# Tuning a nanobody against a winged helix-turn-helix domain

The surface this nanobody covers combines a helical patch, where hydrophobic side chains lie among charged ones, with an acidic, proline-containing loop near the N-terminus. It belongs to a winged helix-turn-helix domain-containing protein from Actinomycetes.

Target: MLPENDDDDVGPHPDIRPGAPTPLYEQVADLIEARVRAGELKVESRLPAERDLRDYYGVAYVTIRRAMEILRERGTVQTVHGRGTFVVRMPRSK

Starting nanobody: QVQLVESGGGLVQPGRSLRLSCAASGYKDGFKFFAWYRQAPGKQRELVASILEDIFYYYADSVKGRFTISRDNGKNTVYLQMNSLKPEDTAVYYCNVGNRKYWGQGTQVTVSS

Modelled complex:
Amino acid sequence: MLPENDDDDVGPHPDIRPGAPTPLYEQVADLIEARVRAGELKVESRLPAERDLRDYYGVAYVTIRRAMEILRERGTVQTVHGRGTFVVRMPRSK
Amino acid sequence: QVQLVESGGGLVQPGRSLRLSCAASGYKDGFKFFAWYRQAPGKQRELVASILEDIFYYYADSVKGRFTISRDNGKNTVYLQMNSLKPEDTAVYYCNVGNRKYWGQGTQVTVSS
């Protein structure tokens, strides 16, 4: 049996750089697009829910919400009411 | 109560393989996030590999190409296949579910001649 632990010296996901000049929401958006470019997220596939992404990246929920707004503005994803958020286009290379 | 049972650790020679298992129970809806962390003596616990919904995978650079995280959808069990083991992989390996909330007690992996 395991008690629920506090955050034991583990920070956010290692790919998140809190000290970098790039805002966290932009970092998250860029990371998701990198997965699409790498073929790890396929066009027409569904993203994990925002709350699960928050927990995965270890950032605030509003950071995830802002990242999703960026991805929608870029045309990389589309949110379908009642169905979730889907990758709809291969993002351009950076 | 959430319970995690880790197994598969041991002492092996460099270049050999081990497969770690972690069976998670006690959560009504099942877990979506699974991870393996490791901690060598005198070092901080580090993320080795993780999986979210069989969609998002992460591997530390030191293990890419050698370790594979996977899960059994029917059993709430996560695995870490560790190939081509090196002495630097020596550590206690911890299963984590629920993104840092629930931890196993750890299983020792020792890679030594």
């Amino acid at each position: 049996m395991l008690p629920e632990n506090d955050d034991d010296d583990v920070g956010p996901h290692p790919d998140i750089r809190p000290g970098a000049p790039t805002p966290l929401y932009e970092q998250v958006a860029d990371l998701i697009e990198a997965r699409v470019r790498a073929g790890e997220l396929k066009v027409e596939s569904r993203l994990p829910a925002e709350r699960d992404l928050r927990d995965y990246y270890g950032v605030a929920y509003v950071t995830i919400r802002r990242a999703m707004e960026i991805l929608r503005e870029r045309g990389t994803v589309q949110t379908v009411h009642g169905r979730g958020t889907f990758v709809v286009r291969m993002p351009r290379s950076k | 109560q959430v319970q995690l049972v880790e197994s598969g650790g041991g002492l092996v020679q460099p270049g050999r393989s081990l497969r770690l298992s972690c069976a998670a129970s006690g959560y009504k809806d099942g877990f979506k996030f699974f991870a393996w962390y490791r901690q060598a003596p005198g070092k901080q616990r580090e993320l080795v590999a993780s999986i979210l919904e069989d969609i998002f995978y992460y591997y530390a650079d030191s293990v890419k190409g050698r370790f594979t995280i996977s899960r059994d959808n029917g059993k709430n069990t996560v695995y870490l296949q560790m190939n081509s083991l090196k002495p630097e992989d020596t550590a206690v390996y911890y299963c984590n579910v629920g993104n840092r909330k629930y931890w196993g007690q750890g299983t020792q992996v020792t890679v030594s001649s």

All structures and binding effects here are a prediction model's presumably reasonable guesses, not measurements. Numbering is sequential along each chain, and residues are the binder's unless labelled as the target's. Each candidate is built on the reference, the best design so far.

## Y57P/K101R

Y57 in CDR2 makes a backbone hydrogen bond to target R35, while K101 in CDR3 grazes target E4. After Y57P/K101R, the predicted affinity is lower.

P57 keeps the bond, R101 brushes target N5, and F56 loses target I32. Proline may strain CDR2, but the two substitutions cannot be separated.

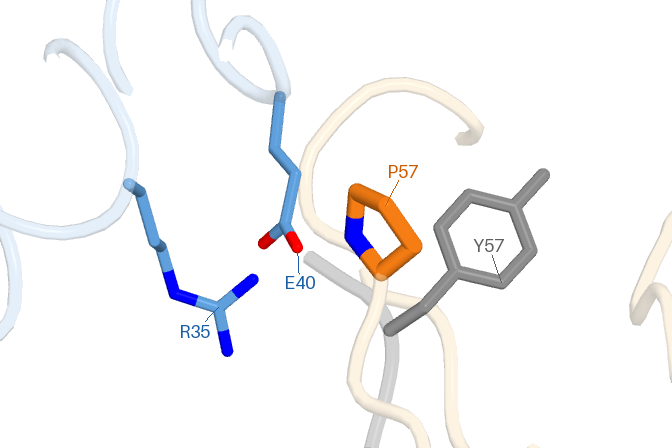
Y57P near target R35 and E40, with the old side chain gray, the new one orange and target residues blue. Each close-up shows one of several predicted models, with close polar atoms joined by dashes; the description keeps to bonds found in a majority of the models.

## L52Y

L52 in CDR2 rests against target P48, D52 and Y56. In this binder, L52Y impairs predicted binding.

The tyrosine hydrogen-bonds to target D52 but gives up target Y56, and F56 loses target I32. The polar bond probably fails to repay the lost hydrophobic packing.

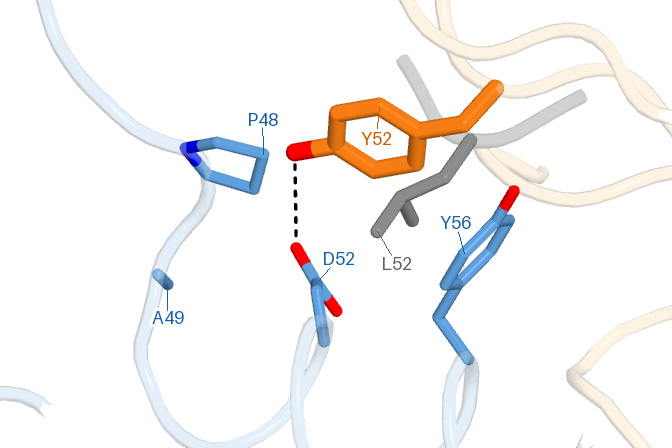
L52Y with target P48, A49, D52 and Y56.

## Y57W

Y57 holds target R35 through a backbone hydrogen bond. The Y57W variant is predicted to bind about as strongly as the reference.

That bond survives, which may explain why another aromatic serves. Elsewhere, R100 replaces N99 in bonding to the backbone of target D55, and W103 gains target V10.

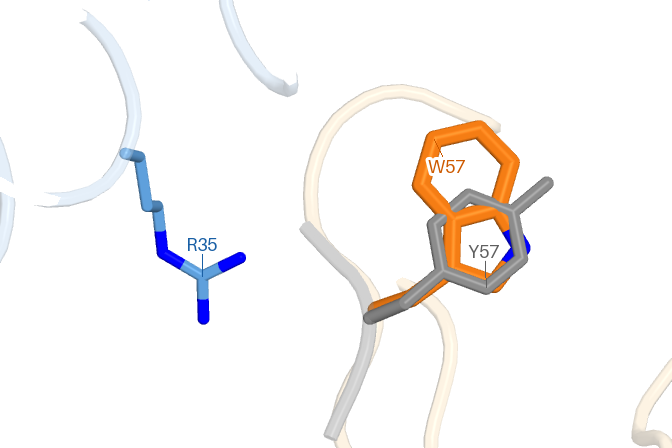
Y57W beside target R35.

## R100G

R100 in CDR3 lies against target V10 and hydrogen-bonds to the backbone of target G11. Following R100G, the target is expected to be bound better, and this becomes the reference.

Glycine hardly reaches target V10. F33 gains target D55 and L52 gains target L53, although the K32 salt bridge and Y57 backbone bond disappear. Perhaps removing bulk lets the binder settle differently; the contacts alone do not explain the gain.

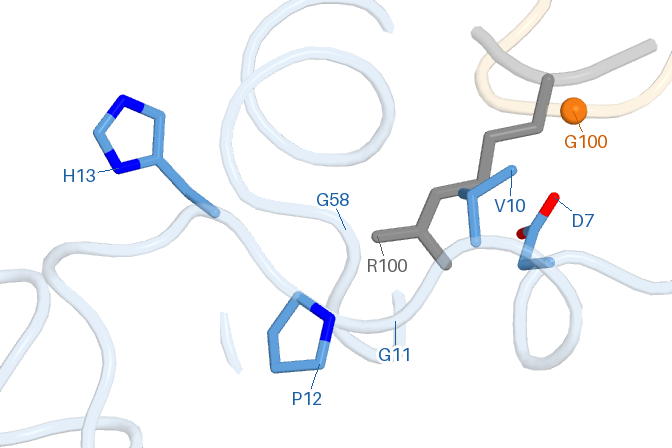
R100G near target D7, V10, G11 and G58.

## E53R

E53 in CDR2 touches target P48 and sits near the like charge of target D52. After E53R, the computed affinity is lower.

Arginine forms a salt bridge with target D52 but leaves target P48. Relieving an apparent repulsion seems not to cover the cost of replacing the glutamate.

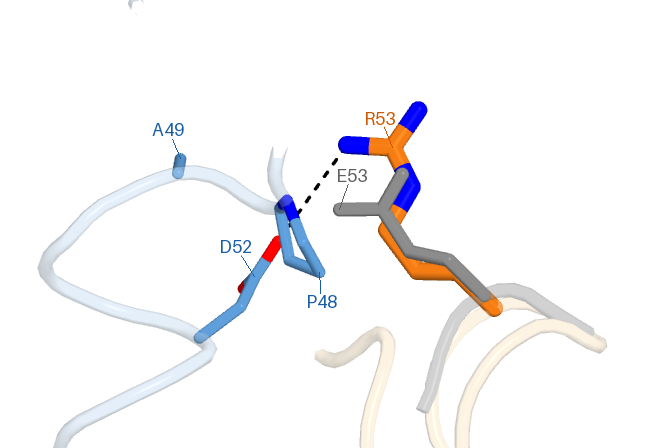
E53R with target P48, A49 and D52.

## G100S

G100 only skims target V10. Introducing G100S has essentially no effect on predicted binding, so glycine stays.

Serine makes the same faint contact, suggesting that a small side chain fits here without adding anything.

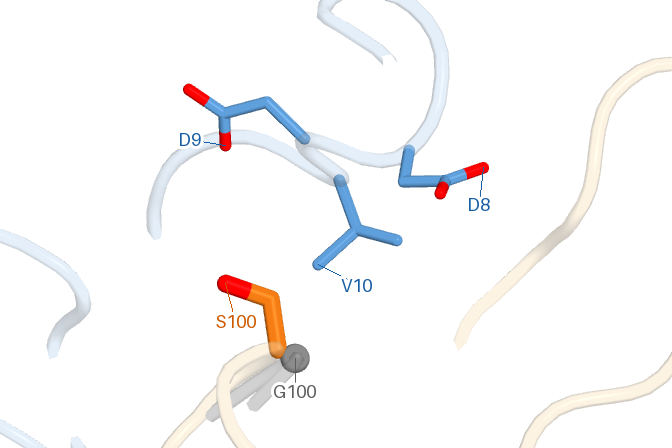
G100S near target D8, D9 and V10.

## S50V/N99R

S50 in CDR2 scarcely reaches target Y56, and N99 in CDR3 leans on target D55. The S50V/N99R variant is predicted to bind more strongly than the reference, and both substitutions carry forward.

V50 now packs against target Y56. R99 spans target V10, D55 and G58 and hydrogen-bonds to the backbone of target G11. Better cover of the aromatic ring, a link between helix and loop, or both could be responsible.

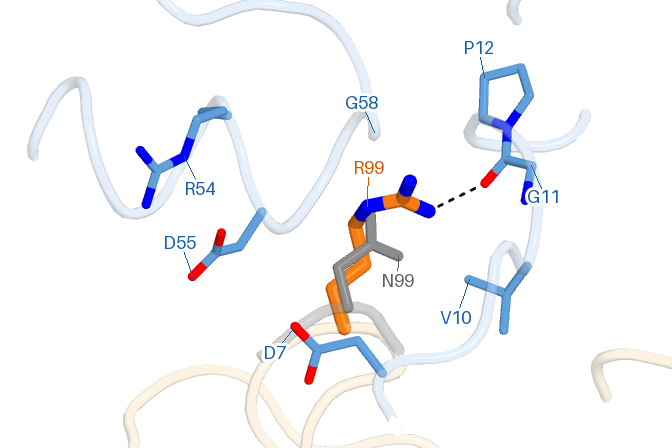
N99R among target V10, G11, D55 and G58.

## V50H/Y57L

V50 packs against target Y56, with which Y57 now makes a backbone hydrogen bond. Following V50H/Y57L, the target is expected to be bound less well.

H50 reaches target H13 and hydrogen-bonds to target Y56, but L57 lacks the backbone bond and Y58 loses target H13. Histidine may crowd Y58, though either substitution could be at fault.

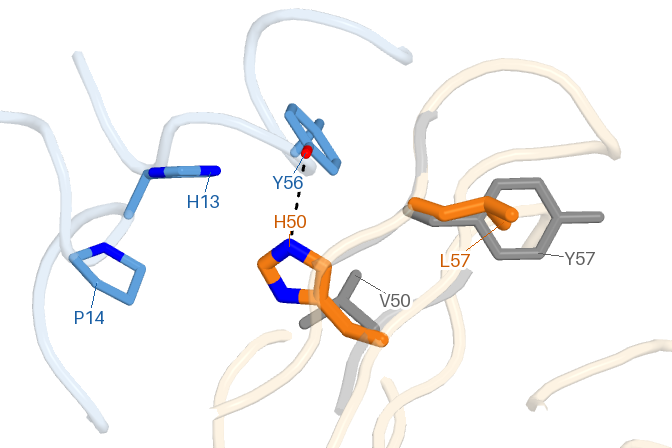
V50H/Y57L with target H13, P14 and Y56.

## F56L

F56 in CDR2 nestles among target R35, L41, P48, L53, Y56 and Y57. When introduced here, F56L improves predicted binding and joins the reference.

Leucine keeps only target R35, L41 and Y56. However, E53 regains a salt bridge with target R46, and binder Y57 its backbone bond to target R35. A smaller hydrophobe plausibly lets these neighbors seat better.

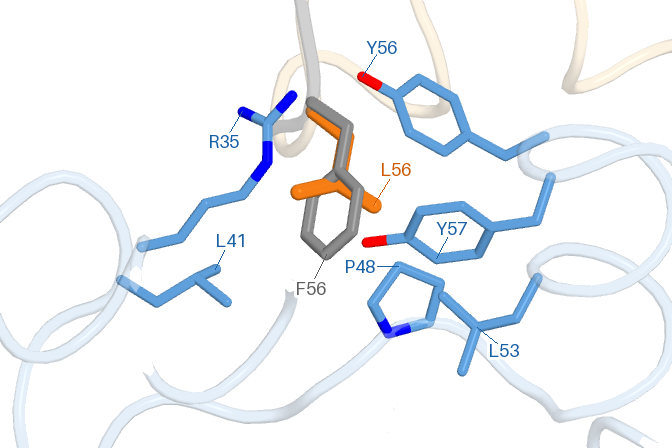
F56L among target R35, L41, P48, L53, Y56 and Y57.

## I55V/G100N

I55 in CDR2 covers target P48, while G100 lightly brushes target D7, D8 and V10. After I55V/G100N, the modelled affinity drops.

Valine loses target P48. N100 meets target D7 and V10, and R99 loses the hydrogen bonds it has by now formed to the backbone of target D55 and Y56. Either loss could explain the result.

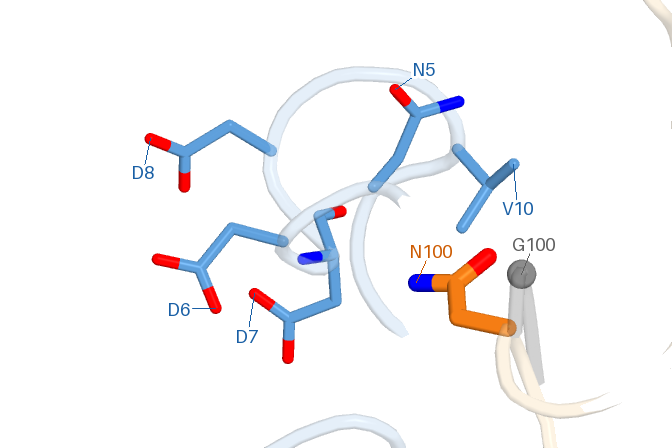
G100N near target D7, D8 and V10.

## E53D/R99G

E53 pairs with target R46. R99 lies across target V10, D55 and G58, bonding to the backbone of target G11, D55 and Y56. The E53D/R99G variant is predicted to bind less strongly than the reference.

D53 has no lasting contact, and G99 merely grazes target D55. Both positions probably need reach, although their shares are unknown.

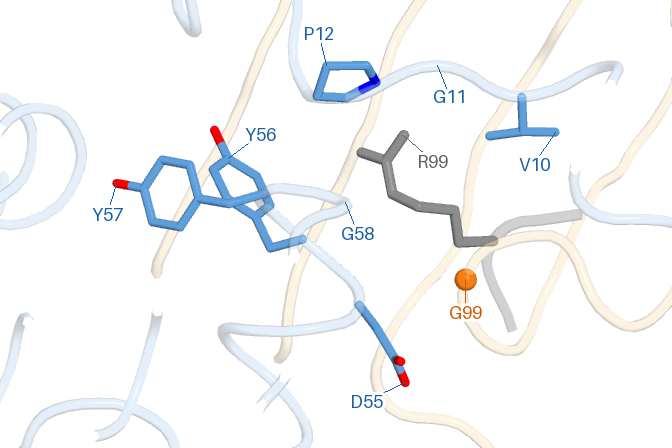
R99G with target V10, G11, D55, Y56 and G58.

## E53R on the updated reference

Unlike in the earlier E53R comparison, E53 starts out bridged to target R46, still near target D52. Following E53R, the target is expected to be bound far worse.

R53 pairs with target D52, the binder shifts, and K32 loses its packing and salt bridge there. Arginine apparently competes for an acid that already has a partner, while abandoning target R46.

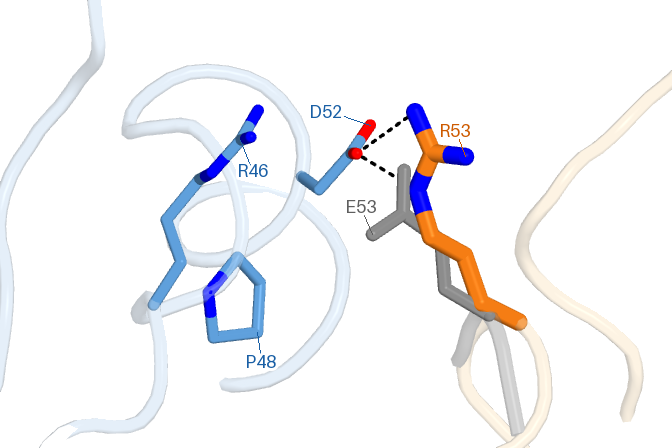
E53R with target R46, P48 and D52.

## K32P/Y57T

K32 in CDR1 packs and forms a salt bridge with target D52; Y57 makes backbone bonds to target R35 and Y56. After K32P/Y57T, the predicted affinity is lower.

T57 keeps both bonds, and P32 touches target D52 without pairing charges. The missing bridge is a likely cause, but proline's rigidity or the lost aromatic may contribute.

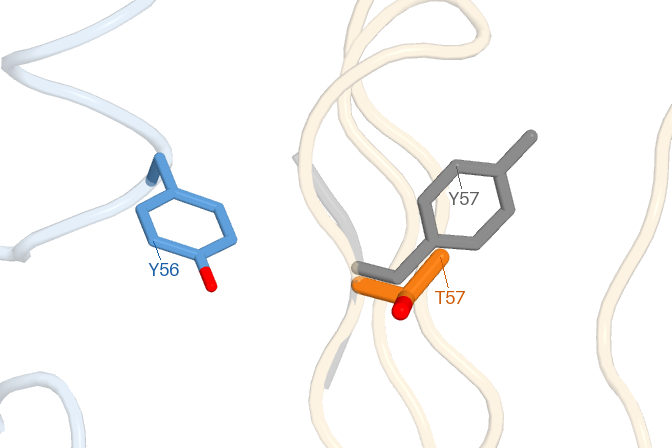
Y57T beside target Y56.

## Y58M

Y58 in CDR2 sits against target H13 and P14. In this binder, Y58M severely impairs predicted binding.

Methionine keeps both partners and adds target Y56, while framework W103 loses target V10. A flat ring probably suits histidine and proline much better than a flexible chain does.

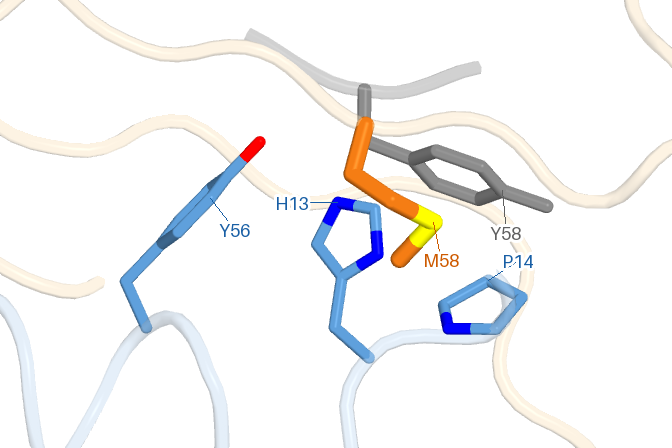
Y58M with target H13, P14 and Y56.

## L56M/G100K

L56 contacts target R35, L41 and Y56, and G100 skims target D7, D8 and V10. The L56M/G100K variant is predicted to bind more weakly than the reference.

M56 trades target L41 for target P48, L53 and Y57, resembling the earlier phenylalanine, and K100 meets target D7. Either may undo an earlier gain by restoring a longer side chain.

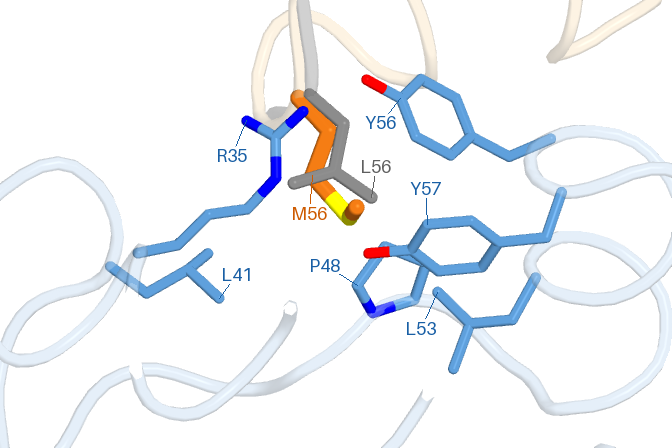
L56M among target R35, L41, P48, L53, Y56 and Y57.

## E53R/Y57T

E53 bridges to target R46, and Y57 has backbone bonds to target R35 and Y56. Following E53R/Y57T, the target is expected to be bound much less well.

T57 preserves those bonds, but R53 again takes target D52 at the expense of the K32 bridge. Since E53R alone causes a large drop, it probably dominates.

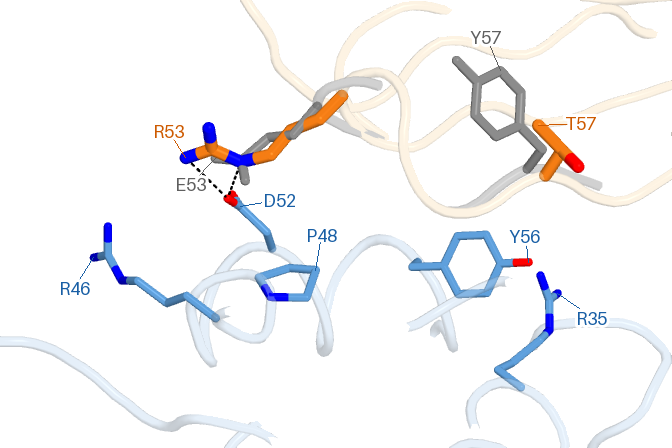
E53R/Y57T with target R35, R46, P48, D52 and Y56.

## D54N

D54 in CDR2 has no persistent contact with the target. After D54N, the computed affinity is about the same, and aspartate stays.

Asparagine finds no partner either, so this charge seems unimportant to the interface.

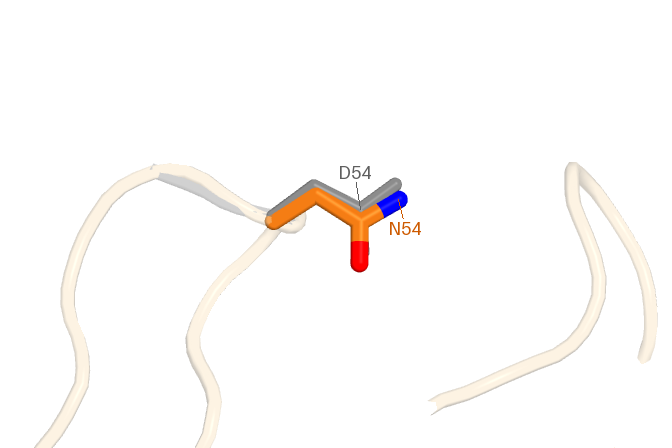
D54N, with no target residue close enough to be drawn.

## Y57D

Y57 makes its backbone bonds to target R35 and Y56. Introducing Y57D impairs predicted binding.

Both bonds persist, yet E53 loses its bridge to target R46 and K32 its packing against target D52. Another acid in an already acidic CDR2 may disturb the loop.

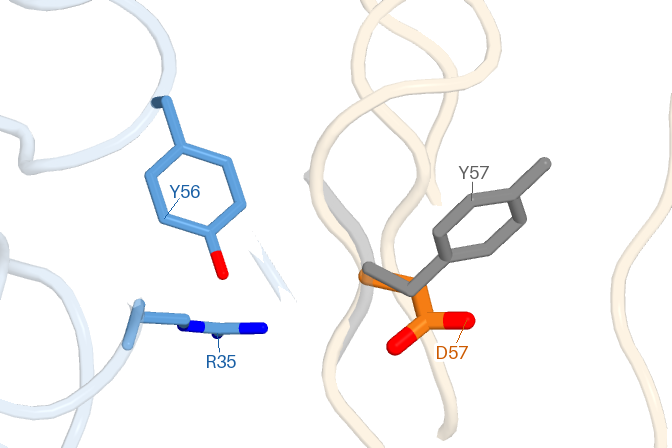
Y57D beside target R35 and Y56.

## What this target wants

The best design is the F56L candidate, carrying S50V/F56L/N99R/R100G. It is predicted to bind far better than the start, with a confidently modelled interface.

Final nanobody: QVQLVESGGGLVQPGRSLRLSCAASGYKDGFKFFAWYRQAPGKQRELVAVILEDILYYYADSVKGRFTISRDNGKNTVYLQMNSLKPEDTAVYYCNVGRGKYWGQGTQVTVSS

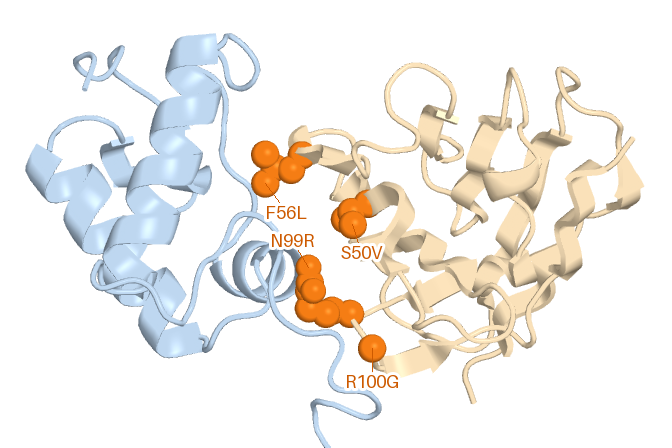
The final complex, with the target pale blue, the binder pale orange and side chains that differ from the start as orange spheres.

Over the target's L41, P48 and Y56 patch, the predictions favor moderately sized aliphatic side chains: V50, L52, I55 and L56. Against target H13 and P14 they favor the aromatic Y58. F33 and framework Y37, L47 and W103 add packing, though none is varied.

They also favor two charge pairs, K32 with target D52 and E53 with target R46, plus a long hydrogen-bond donor at 99, whose benefit is seen only together with V50. Position 100 does best small, 57 accepts tyrosine or tryptophan, and 54 tolerates losing its charge.

The clearest things to avoid are arginine at 53 and methionine at 58, followed by tyrosine at 52, phenylalanine at 56 and aspartate at 57. In these predictions, a new contact is worth little if it costs a neighboring residue its partner.